Mutating a minibinder against a PRC-barrel protein

The target was the PRC-barrel protein from Thermoplasmatales archaeon E-plasma.

Target sequence: MIEISNMIDMDIYSEKAMLIGKVSDIIIDLETGAIYGILVRESNPALVDGGAPISIPYRWVKAVGDAILLRKFPSRVRIVTGSPN

Starting binder sequence: SERARELVREMMEAAAAHPDADAVVFWFRIRSEAELEAFVAELERGAAAHGFDPEVAEMPDPEETEVQVRLRPRGGAGSRLPRYYFRHPRDLN

Here is the predicted structure of the unmutated complex.
């Protein structure tokens, strides 16, 4: 079982081995107390518009070891609201 | 749409219930780009009226695109200790 504190700053890779960013925080489901998502404050701008902060649904996680591997991640995450600057 | 308006109202209520959070995060699935556009329009209106700055990210998925919404209180100084809360989209239905 992985302690939540051990996940902070862990690298996250897509299924195509592209670095998405580092774990900044863990998102907890309010009703169950379970891990529900992963916050990345500084994302890879090649994958996420402007390197914007994003949250990754935990159901996308394939494995947690020395790094986090996702079973999938979009080729482009579009930010549809918020400042374009 | 009525679904978009209802979702936005529930998101505002949930975010207001956690005033000590740096942000409240929601995920839900959309069926079409038109549905996303309608939702974003309602969200921007409702967030402005309730004092939140919304950020929406579209996260494509071969089966169904997921949308992430993050609501931050406007003008609020974030605490150093982030408290992020989640509502599954089905919890809003």
């Amino acid at each position: 079982m992985i302690e939540i504190s051990n996940m902070i700053d862990m690298d996250i890779y897509s299924e195509k081995a592209m670095l998405i960013g580092k774990v900044s925080d863990i998102i907890i489901d309010l009703e169950t107390g379970a891990i529900y998502g992963i916050l990345v404050r500084e994302s890879n701008p090649a994958l996420v518009d402007g390197g914007a902060p994003i949250s990754i649904p935990y159901r996308w996680v394939k494995a947690v070891g020395d790094a986090i591997l996702l079973r999938k991640f979009p080729s482009r995450v579009r930010i549809v609201t918020g400042s374009p600057n | 749409s009525e679904r978009a308006r209802e979702l936005v109202r529930e998101m505002m209520e949930a975010a207001a219930a956690h005033p000590d959070a740096d942000a409240v995060v929601f995920w839900f699935r959309i069926r079409s780009e038109a549905e996303l556009e309608a939702f974003v329009a309602e969200l921007e209106r409702g967030a402005a009226a309730h004092g939140f700055d919304p950020e929406v990210a579209e996260m494509p998925d071969p089966e169904e695109t997921e949308v992430q919404v993050r609501l931050r209180p406007r003008g609020g100084a974030g605490s150093r200790l982030p408290r992020y809360y989640f509502r599954h989209p089905r919890d809003l239905n």

All structures and binding outcomes here came from prediction, and none was measured.

With lysine in place of Arg70 and histidine in place of Tyr84, the binder was predicted to bind about as strongly as the starting design, which remained the reference. Arg70 had rested on target Pro53 and Tyr84 on target Leu39. Their smaller replacements only grazed the target, and binder Gln68 lost a hydrogen bond to target Ser55, so these contacts seemed to contribute little.

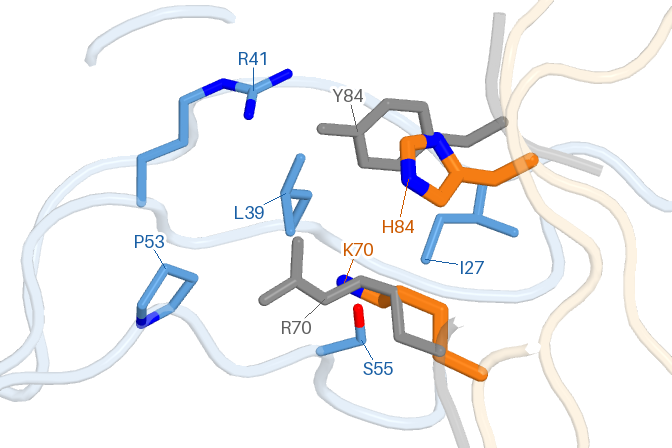
Histidine in place of Tyr84 and lysine in place of Arg70, with old side chains gray, new ones orange, and target residues including Leu39 and Pro53 blue. The close-ups each come from a single predicted structure, whose polar contacts are dashed; the text goes by what most predictions agree on, which may be fewer bonds.

Methionine in place of binder Arg70 left predicted binding flat, and the reference stood. The contact with target Pro53 gave way to a light touch on target Leu39, suggesting that the position did not need a positive charge.

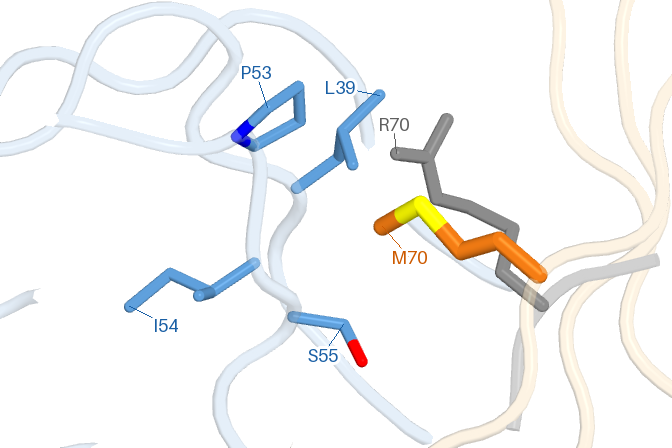
Methionine in place of Arg70, with target Leu39 and Pro53.

Threonine in place of Val56 and alanine in place of Glu58 were a probable wash in the model and were not kept. Threonine lost the packing against target Thr81, and alanine traded a salt bridge with target Arg78 for simple packing. Their backbone hydrogen bonds to target Val80 and Arg78 survived, so the pairing of strands may have mattered more than the lost side-chain contacts.

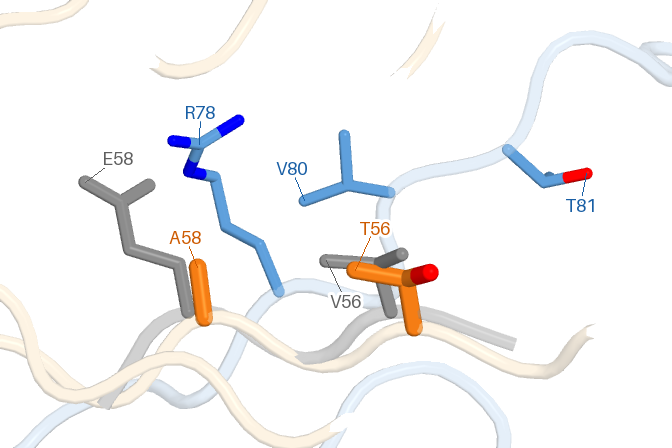
Threonine in place of Val56 and alanine in place of Glu58, with target Arg78, Val80 and Thr81.

Given leucine in place of Glu55, the binder was predicted to bind more strongly, and this variant became the reference. Glutamate, on the binder's second strand, had lain against target Ile79, while leucine also reached target Gly82, Ser83 and Pro84. Binder Glu44 and Val56 gained hydrogen bonds to target Thr81. The nonpolar side chain plausibly helped settle the target's tail against this design.

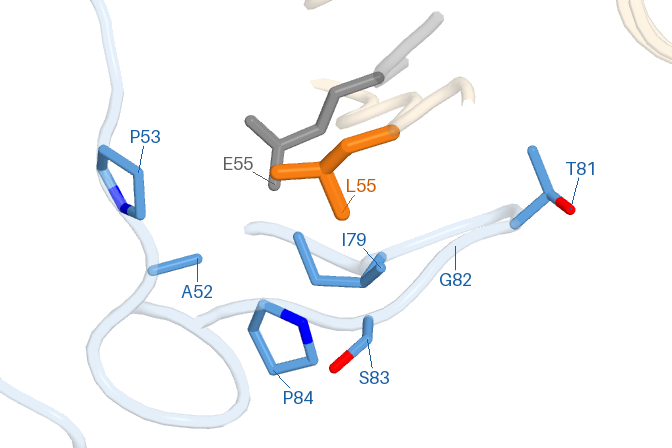
Leucine in place of Glu55, with target Ile79, Gly82, Ser83 and Pro84.

Phenylalanine in place of Met59 and isoleucine in place of Pro60 raised predicted binding over the reference, and both were carried forward. The ring kept methionine's contacts with target Trp60 and Val77 and exchanged target Phe73 for Ile54 and Pro74. Proline had leaned on target Pro74, whereas isoleucine formed backbone hydrogen bonds with target Ser75 and Arg76. Proline lacks a backbone NH, so its removal may have extended the strand pairing, though the two mutations were not separated.

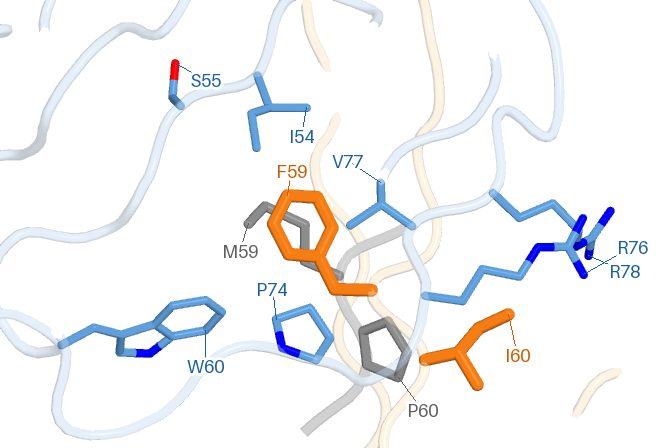
Phenylalanine in place of Met59 and isoleucine in place of Pro60, with target Trp60, Pro74, Arg76 and Val77.

Valine in place of Phe59 was modelled as a large impairment and was dropped. Phenylalanine had nestled among target Ile54, Trp60, Pro74 and Val77, but with valine the binder could not be placed reliably. Valine was probably too short to fill this hydrophobic patch.

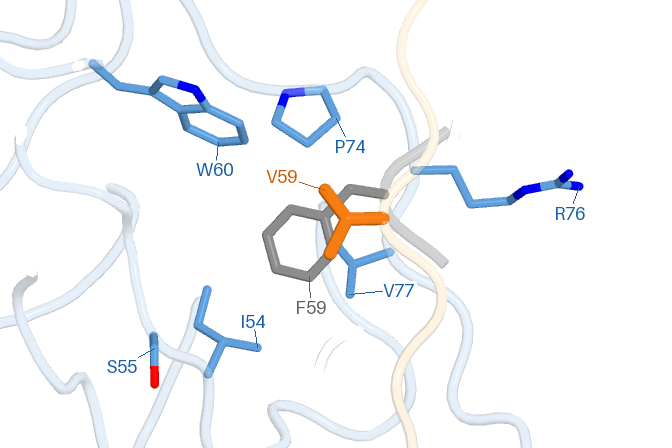
Valine in place of Phe59, with target Ile54, Trp60, Pro74 and Val77.

With methionine in place of Phe26 and leucine in place of Tyr85, the binder was expected to bind far more strongly, and the variant became the reference. Tyrosine, on the fourth strand, had skimmed target Ile27 and Ile28, while leucine sat against target Leu30 and Glu31. Binder Leu81 and Pro82 also gained contacts along target Asp25 to Ile27. Leucine may have let this edge fit more closely. Position 26 had no lasting target contact in either form, but an indirect effect could not be excluded.

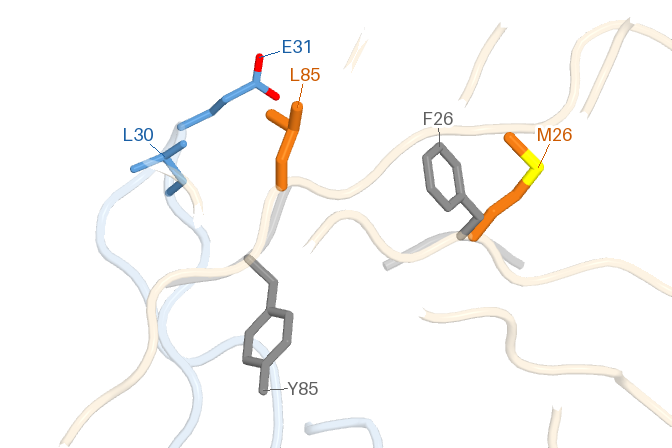
Leucine in place of Tyr85 and methionine in place of Phe26, with target Leu30 and Glu31 and the old binder laid onto the new pose.

Glutamate in place of Leu55 and arginine in place of Leu81 sent predicted binding far below the reference, which stood. Glutamate lost leucine's packing with target Gly82 and Pro84. Arginine, in a binder loop, kept neither the backbone hydrogen bond to target Asp25 nor the contact with target Ile26. Either exchange of a nonpolar group for a charge could have been responsible.

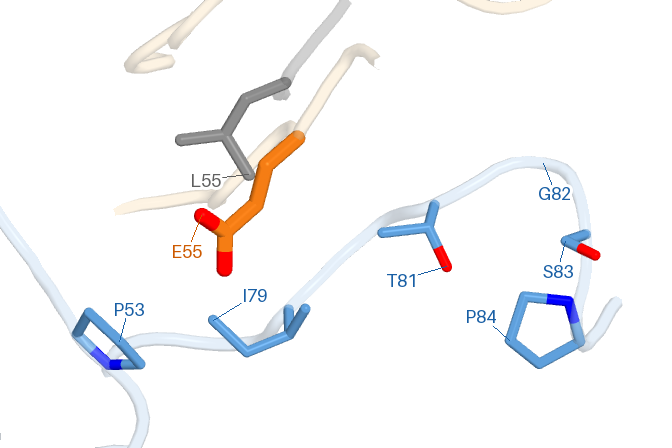
Glutamate in place of Leu55, with target Ile79, Gly82 and Pro84.

Threonine in place of Asp61 was a probable impairment in the model and was not kept. This loop residue went from brushing target Pro74 to packing against it, which did not explain the decline. Contacts shifted elsewhere, including loss of the hydrogen bond between binder Leu81 and target Asp25.

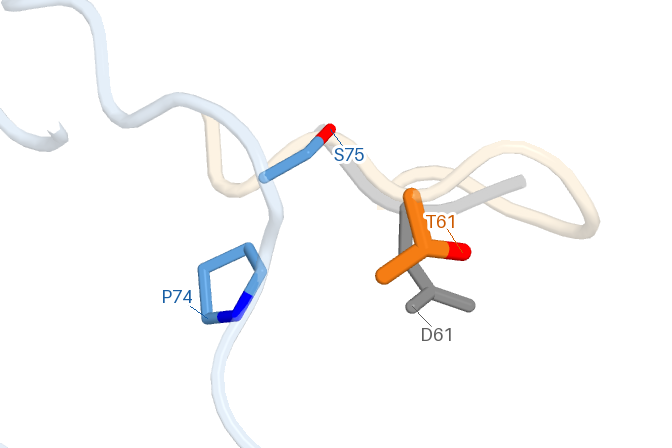
Threonine in place of Asp61, with target Pro74 and Ser75.

Given alanine in place of Val25, the binder was predicted to bind far less strongly, and the reference held. Valine, on the first strand, had only grazed target Tyr36, and alanine made no consistent contact. Binder Leu81 and Arg83 also came away from target Ile26 and Ile28, so valine may have supported the binder's sheet in a way its own contact did not reveal.

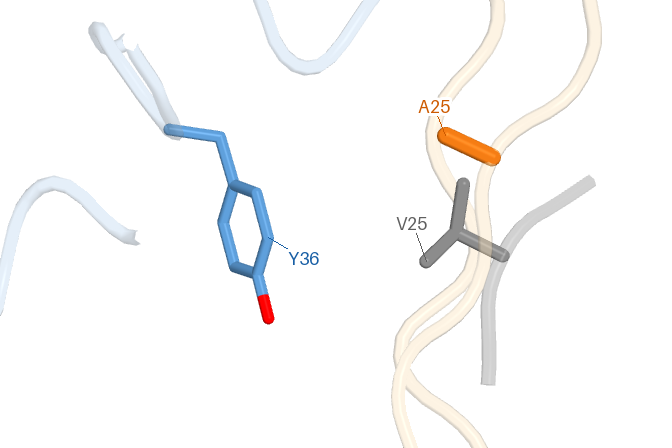
Alanine in place of Val25, with target Tyr36.

Tyrosine in place of Ile60 and glutamate in place of Arg72 brought predicted binding sharply down, and neither was kept. Tyrosine retained the backbone pairing with target Arg76 but lost the packing there and the hydrogen bonds to target Ser75. Glutamate gave up faint contacts with target Ser83 and Asn85. Beta-branched isoleucine may have suited the strand better, although the charge reversal could also have contributed.

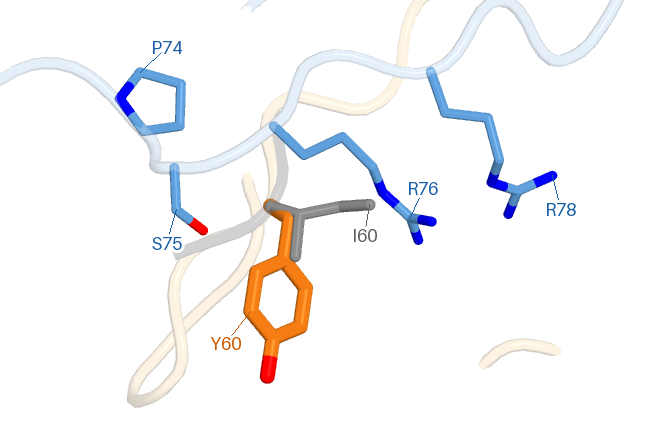
Tyrosine in place of Ile60, with target Ser75 and Arg76.

Alanine in place of Val56 and methionine in place of Leu81 were computed to be a large impairment and were discarded. Valine had paired with and packed against target Val80 and Thr81, and leucine had held target Asp25 and Ile26. No dependable complex emerged, perhaps because two separate parts of the interface were disturbed at once.

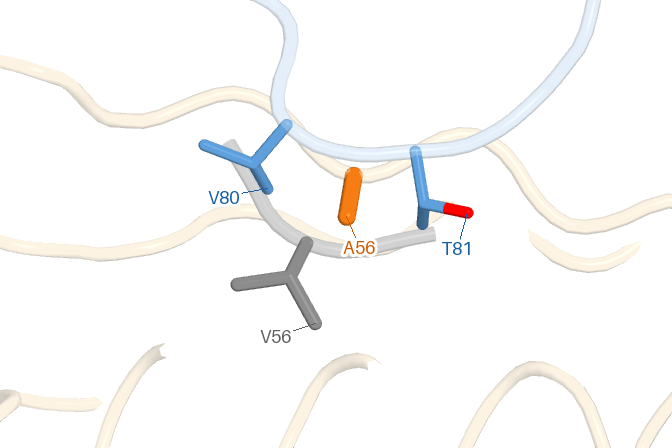
Alanine in place of Val56, with target Val80 and Thr81.

With asparagine in place of Leu55 and methionine in place of Pro82, the binder was predicted to bind less strongly, leaving the reference unchanged. Asparagine only skimmed the target's tail, where leucine had packed. Methionine lost proline's contact with target Ile27 and its backbone hydrogen bond to target Ile28, and nearby binder residues lost contacts too. Proline's rigidity may have helped align this loop.

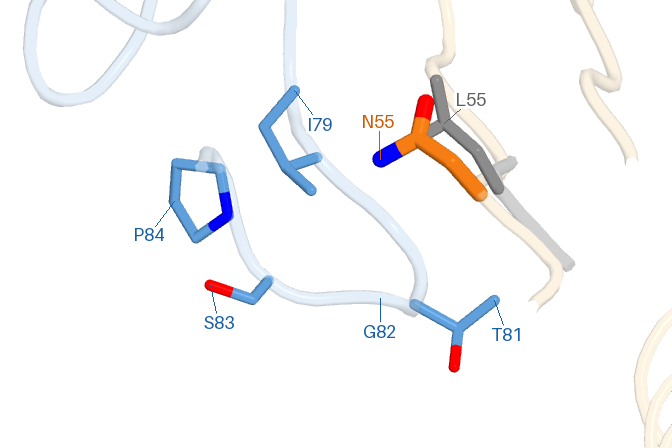
Asparagine in place of Leu55, with target Ile79, Gly82 and Pro84.

Methionine in place of Phe59 and proline in place of Ile60 put predicted binding far below the reference, so this reversion was dropped. Methionine still met target Trp60 and Val77 but lost target Pro74. Proline took up that contact without isoleucine's hydrogen bonds to target Ser75 and Arg76, again suggesting the value of an aromatic ring together with longer strand pairing.

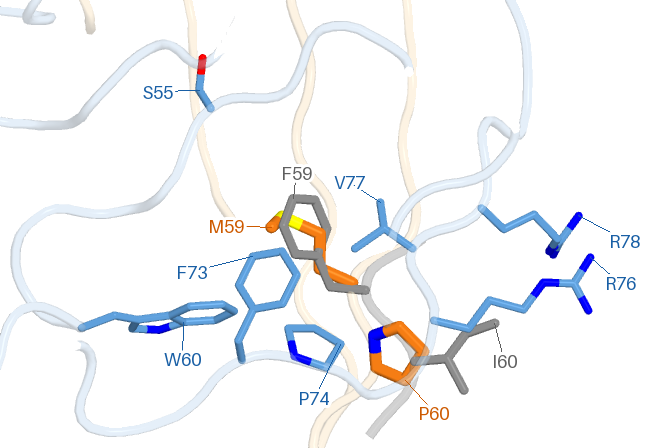
Methionine in place of Phe59 and proline in place of Ile60, with target Trp60, Pro74, Arg76 and Val77.

Glutamate in place of Leu55 and glutamine in place of Phe86 were a probable improvement in the model and gave the new reference. Glutamate kept the contact with target Gly82 but not Pro84, and glutamine lay against target Tyr36 as phenylalanine had. Binder His18, Val25 and Pro82 gained packing with target Leu30, Tyr36 and Asp25, respectively. The slimmer glutamine may have allowed a closer fit, though it was never tried alone. Leucine at 55 appeared dispensable in this setting.

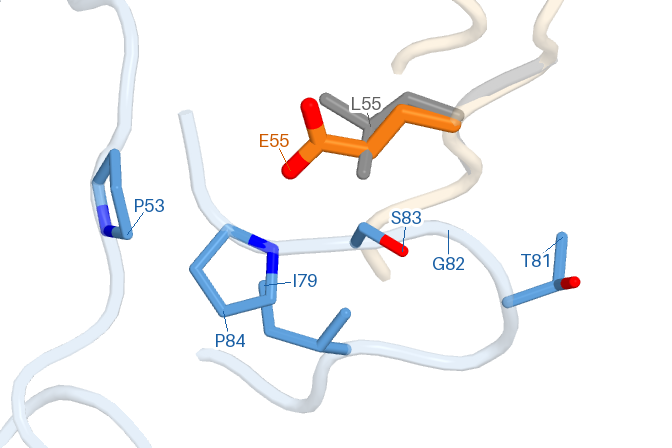
Glutamate in place of Leu55, with target Thr81, Gly82 and Pro84.

Given arginine in place of Trp27 and proline in place of Gln68, the binder was expected to bind far less strongly, and the reference stood. Tryptophan had hydrogen-bonded to target Tyr36 and rested on target Pro57 and Trp60, while glutamine had hydrogen-bonded to target Ser55. The variant found no convincing placement. A charge on that largely nonpolar surface, or a proline disrupting the binder's third strand, could have accounted for this.

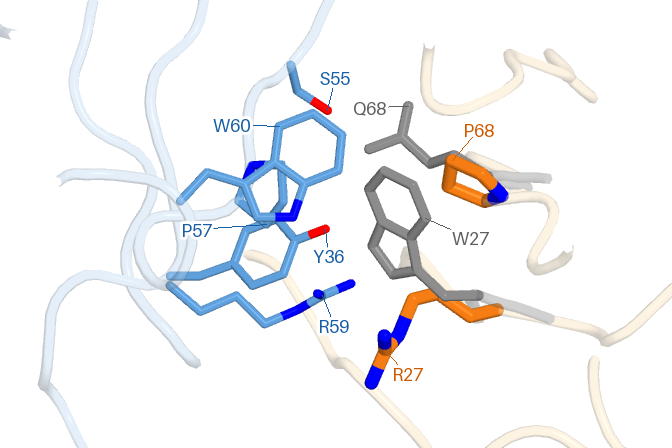
Arginine in place of Trp27 and proline in place of Gln68, laid onto the earlier pose, with target Tyr36, Ser55, Pro57 and Trp60.

Valine in place of Asp20 and aspartate in place of Val25 lowered predicted binding greatly and were not kept. Position 20 lost its contact with target Leu30, and position 25 left target Tyr36 to hydrogen-bond with target Ser55. The binder shifted, and its Trp27 parted from target Trp60. The new carboxylate may have needed a polar partner that valine's site lacked.

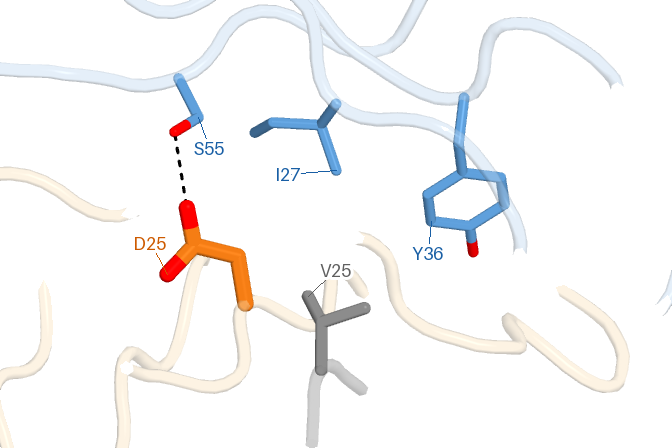
Aspartate in place of Val25, with target Ile27, Tyr36 and Ser55.

Tryptophan in place of Val56 and tyrosine in place of Gln68 were modelled as a severe impairment and were dropped. The old residues had engaged target Val80, Thr81 and Ser55, but the new complex was too uncertain to assign contacts. One or both bulky rings may have crowded the interface.

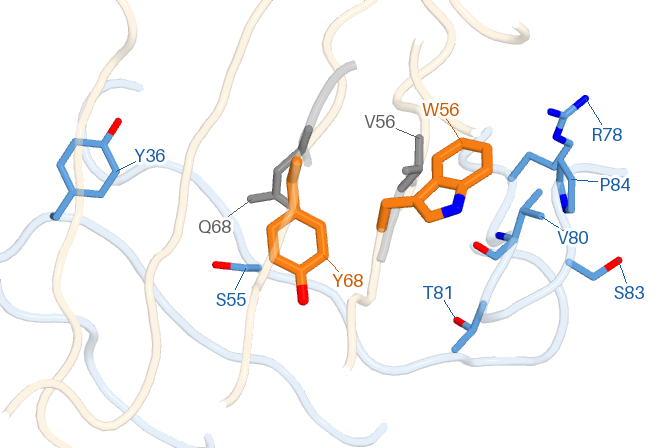
Tryptophan in place of Val56 and tyrosine in place of Gln68, with target Ser55, Val80 and Thr81.

With isoleucine in place of Val25 and glutamate in place of Phe59, the binder was predicted to bind far less strongly, and the reference held. Valine had packed against target Tyr36 and phenylalanine against target Trp60, Pro74 and Val77, but the variant had no reliable bound structure. A charge in the hydrophobic patch seemed a likelier cause than isoleucine's extra carbon, though neither was isolated.

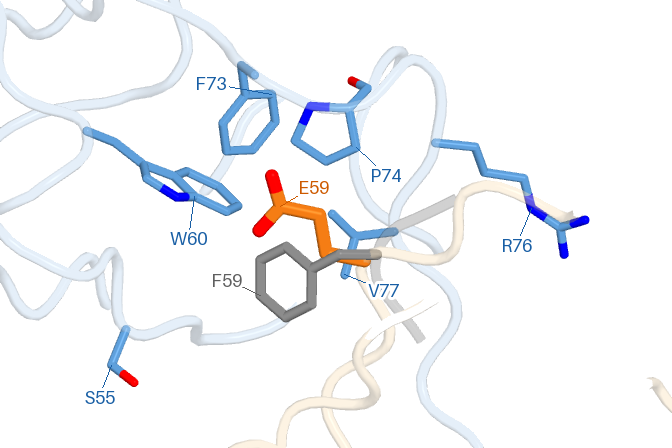
Glutamate in place of Phe59, laid onto the earlier pose, with target Trp60, Pro74 and Val77.

The best design overall carried Met26, Phe59, Ile60, Leu85 and Gln86, with position 55 back at its original glutamate. Its interface was modelled with confidence, and it was predicted to bind far better than the start.

Final binder sequence: SERARELVREMMEAAAAHPDADAVVMWFRIRSEAELEAFVAELERGAAAHGFDPEVAEFIDPEETEVQVRLRPRGGAGSRLPRYLQRHPRDLN

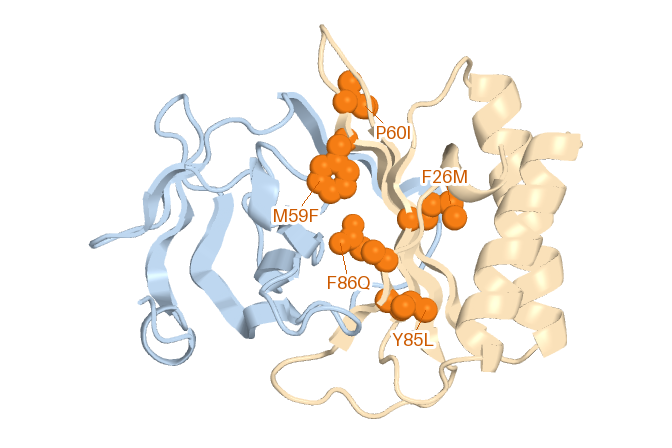
The final complex, with the target pale blue, the binder pale orange and the side chains that differ from the start as orange spheres.

The predictions favored a binder that paired its backbone with two stretches of the target. Binder positions 56, 58 and 60 ran along target Ser75 to Thr81, doing well with compact beta-branched residues at 56 and 60, while phenylalanine at 59 covered target Trp60, Pro74 and Val77. Binder positions 81 to 85 followed target Asp25 to Glu31, with leucine at 81, proline at 82 and leucine at 85. Between these stretches, the favored design set Val25, Trp27 and Gln86 against target Tyr36 and offered the polar Gln68 to target Ser55.

Binder positions 58 and 70 tolerated the early changes tried, and the preference at 55 appeared to depend on context. The predictions disfavored shrinking Val25 or Phe59 and putting threonine at 61. On the less certain evidence of paired mutations, they also disfavored charges at 25, 27, 59 or 81, proline or tyrosine at 60 or 68, and a much smaller or larger side chain at 56.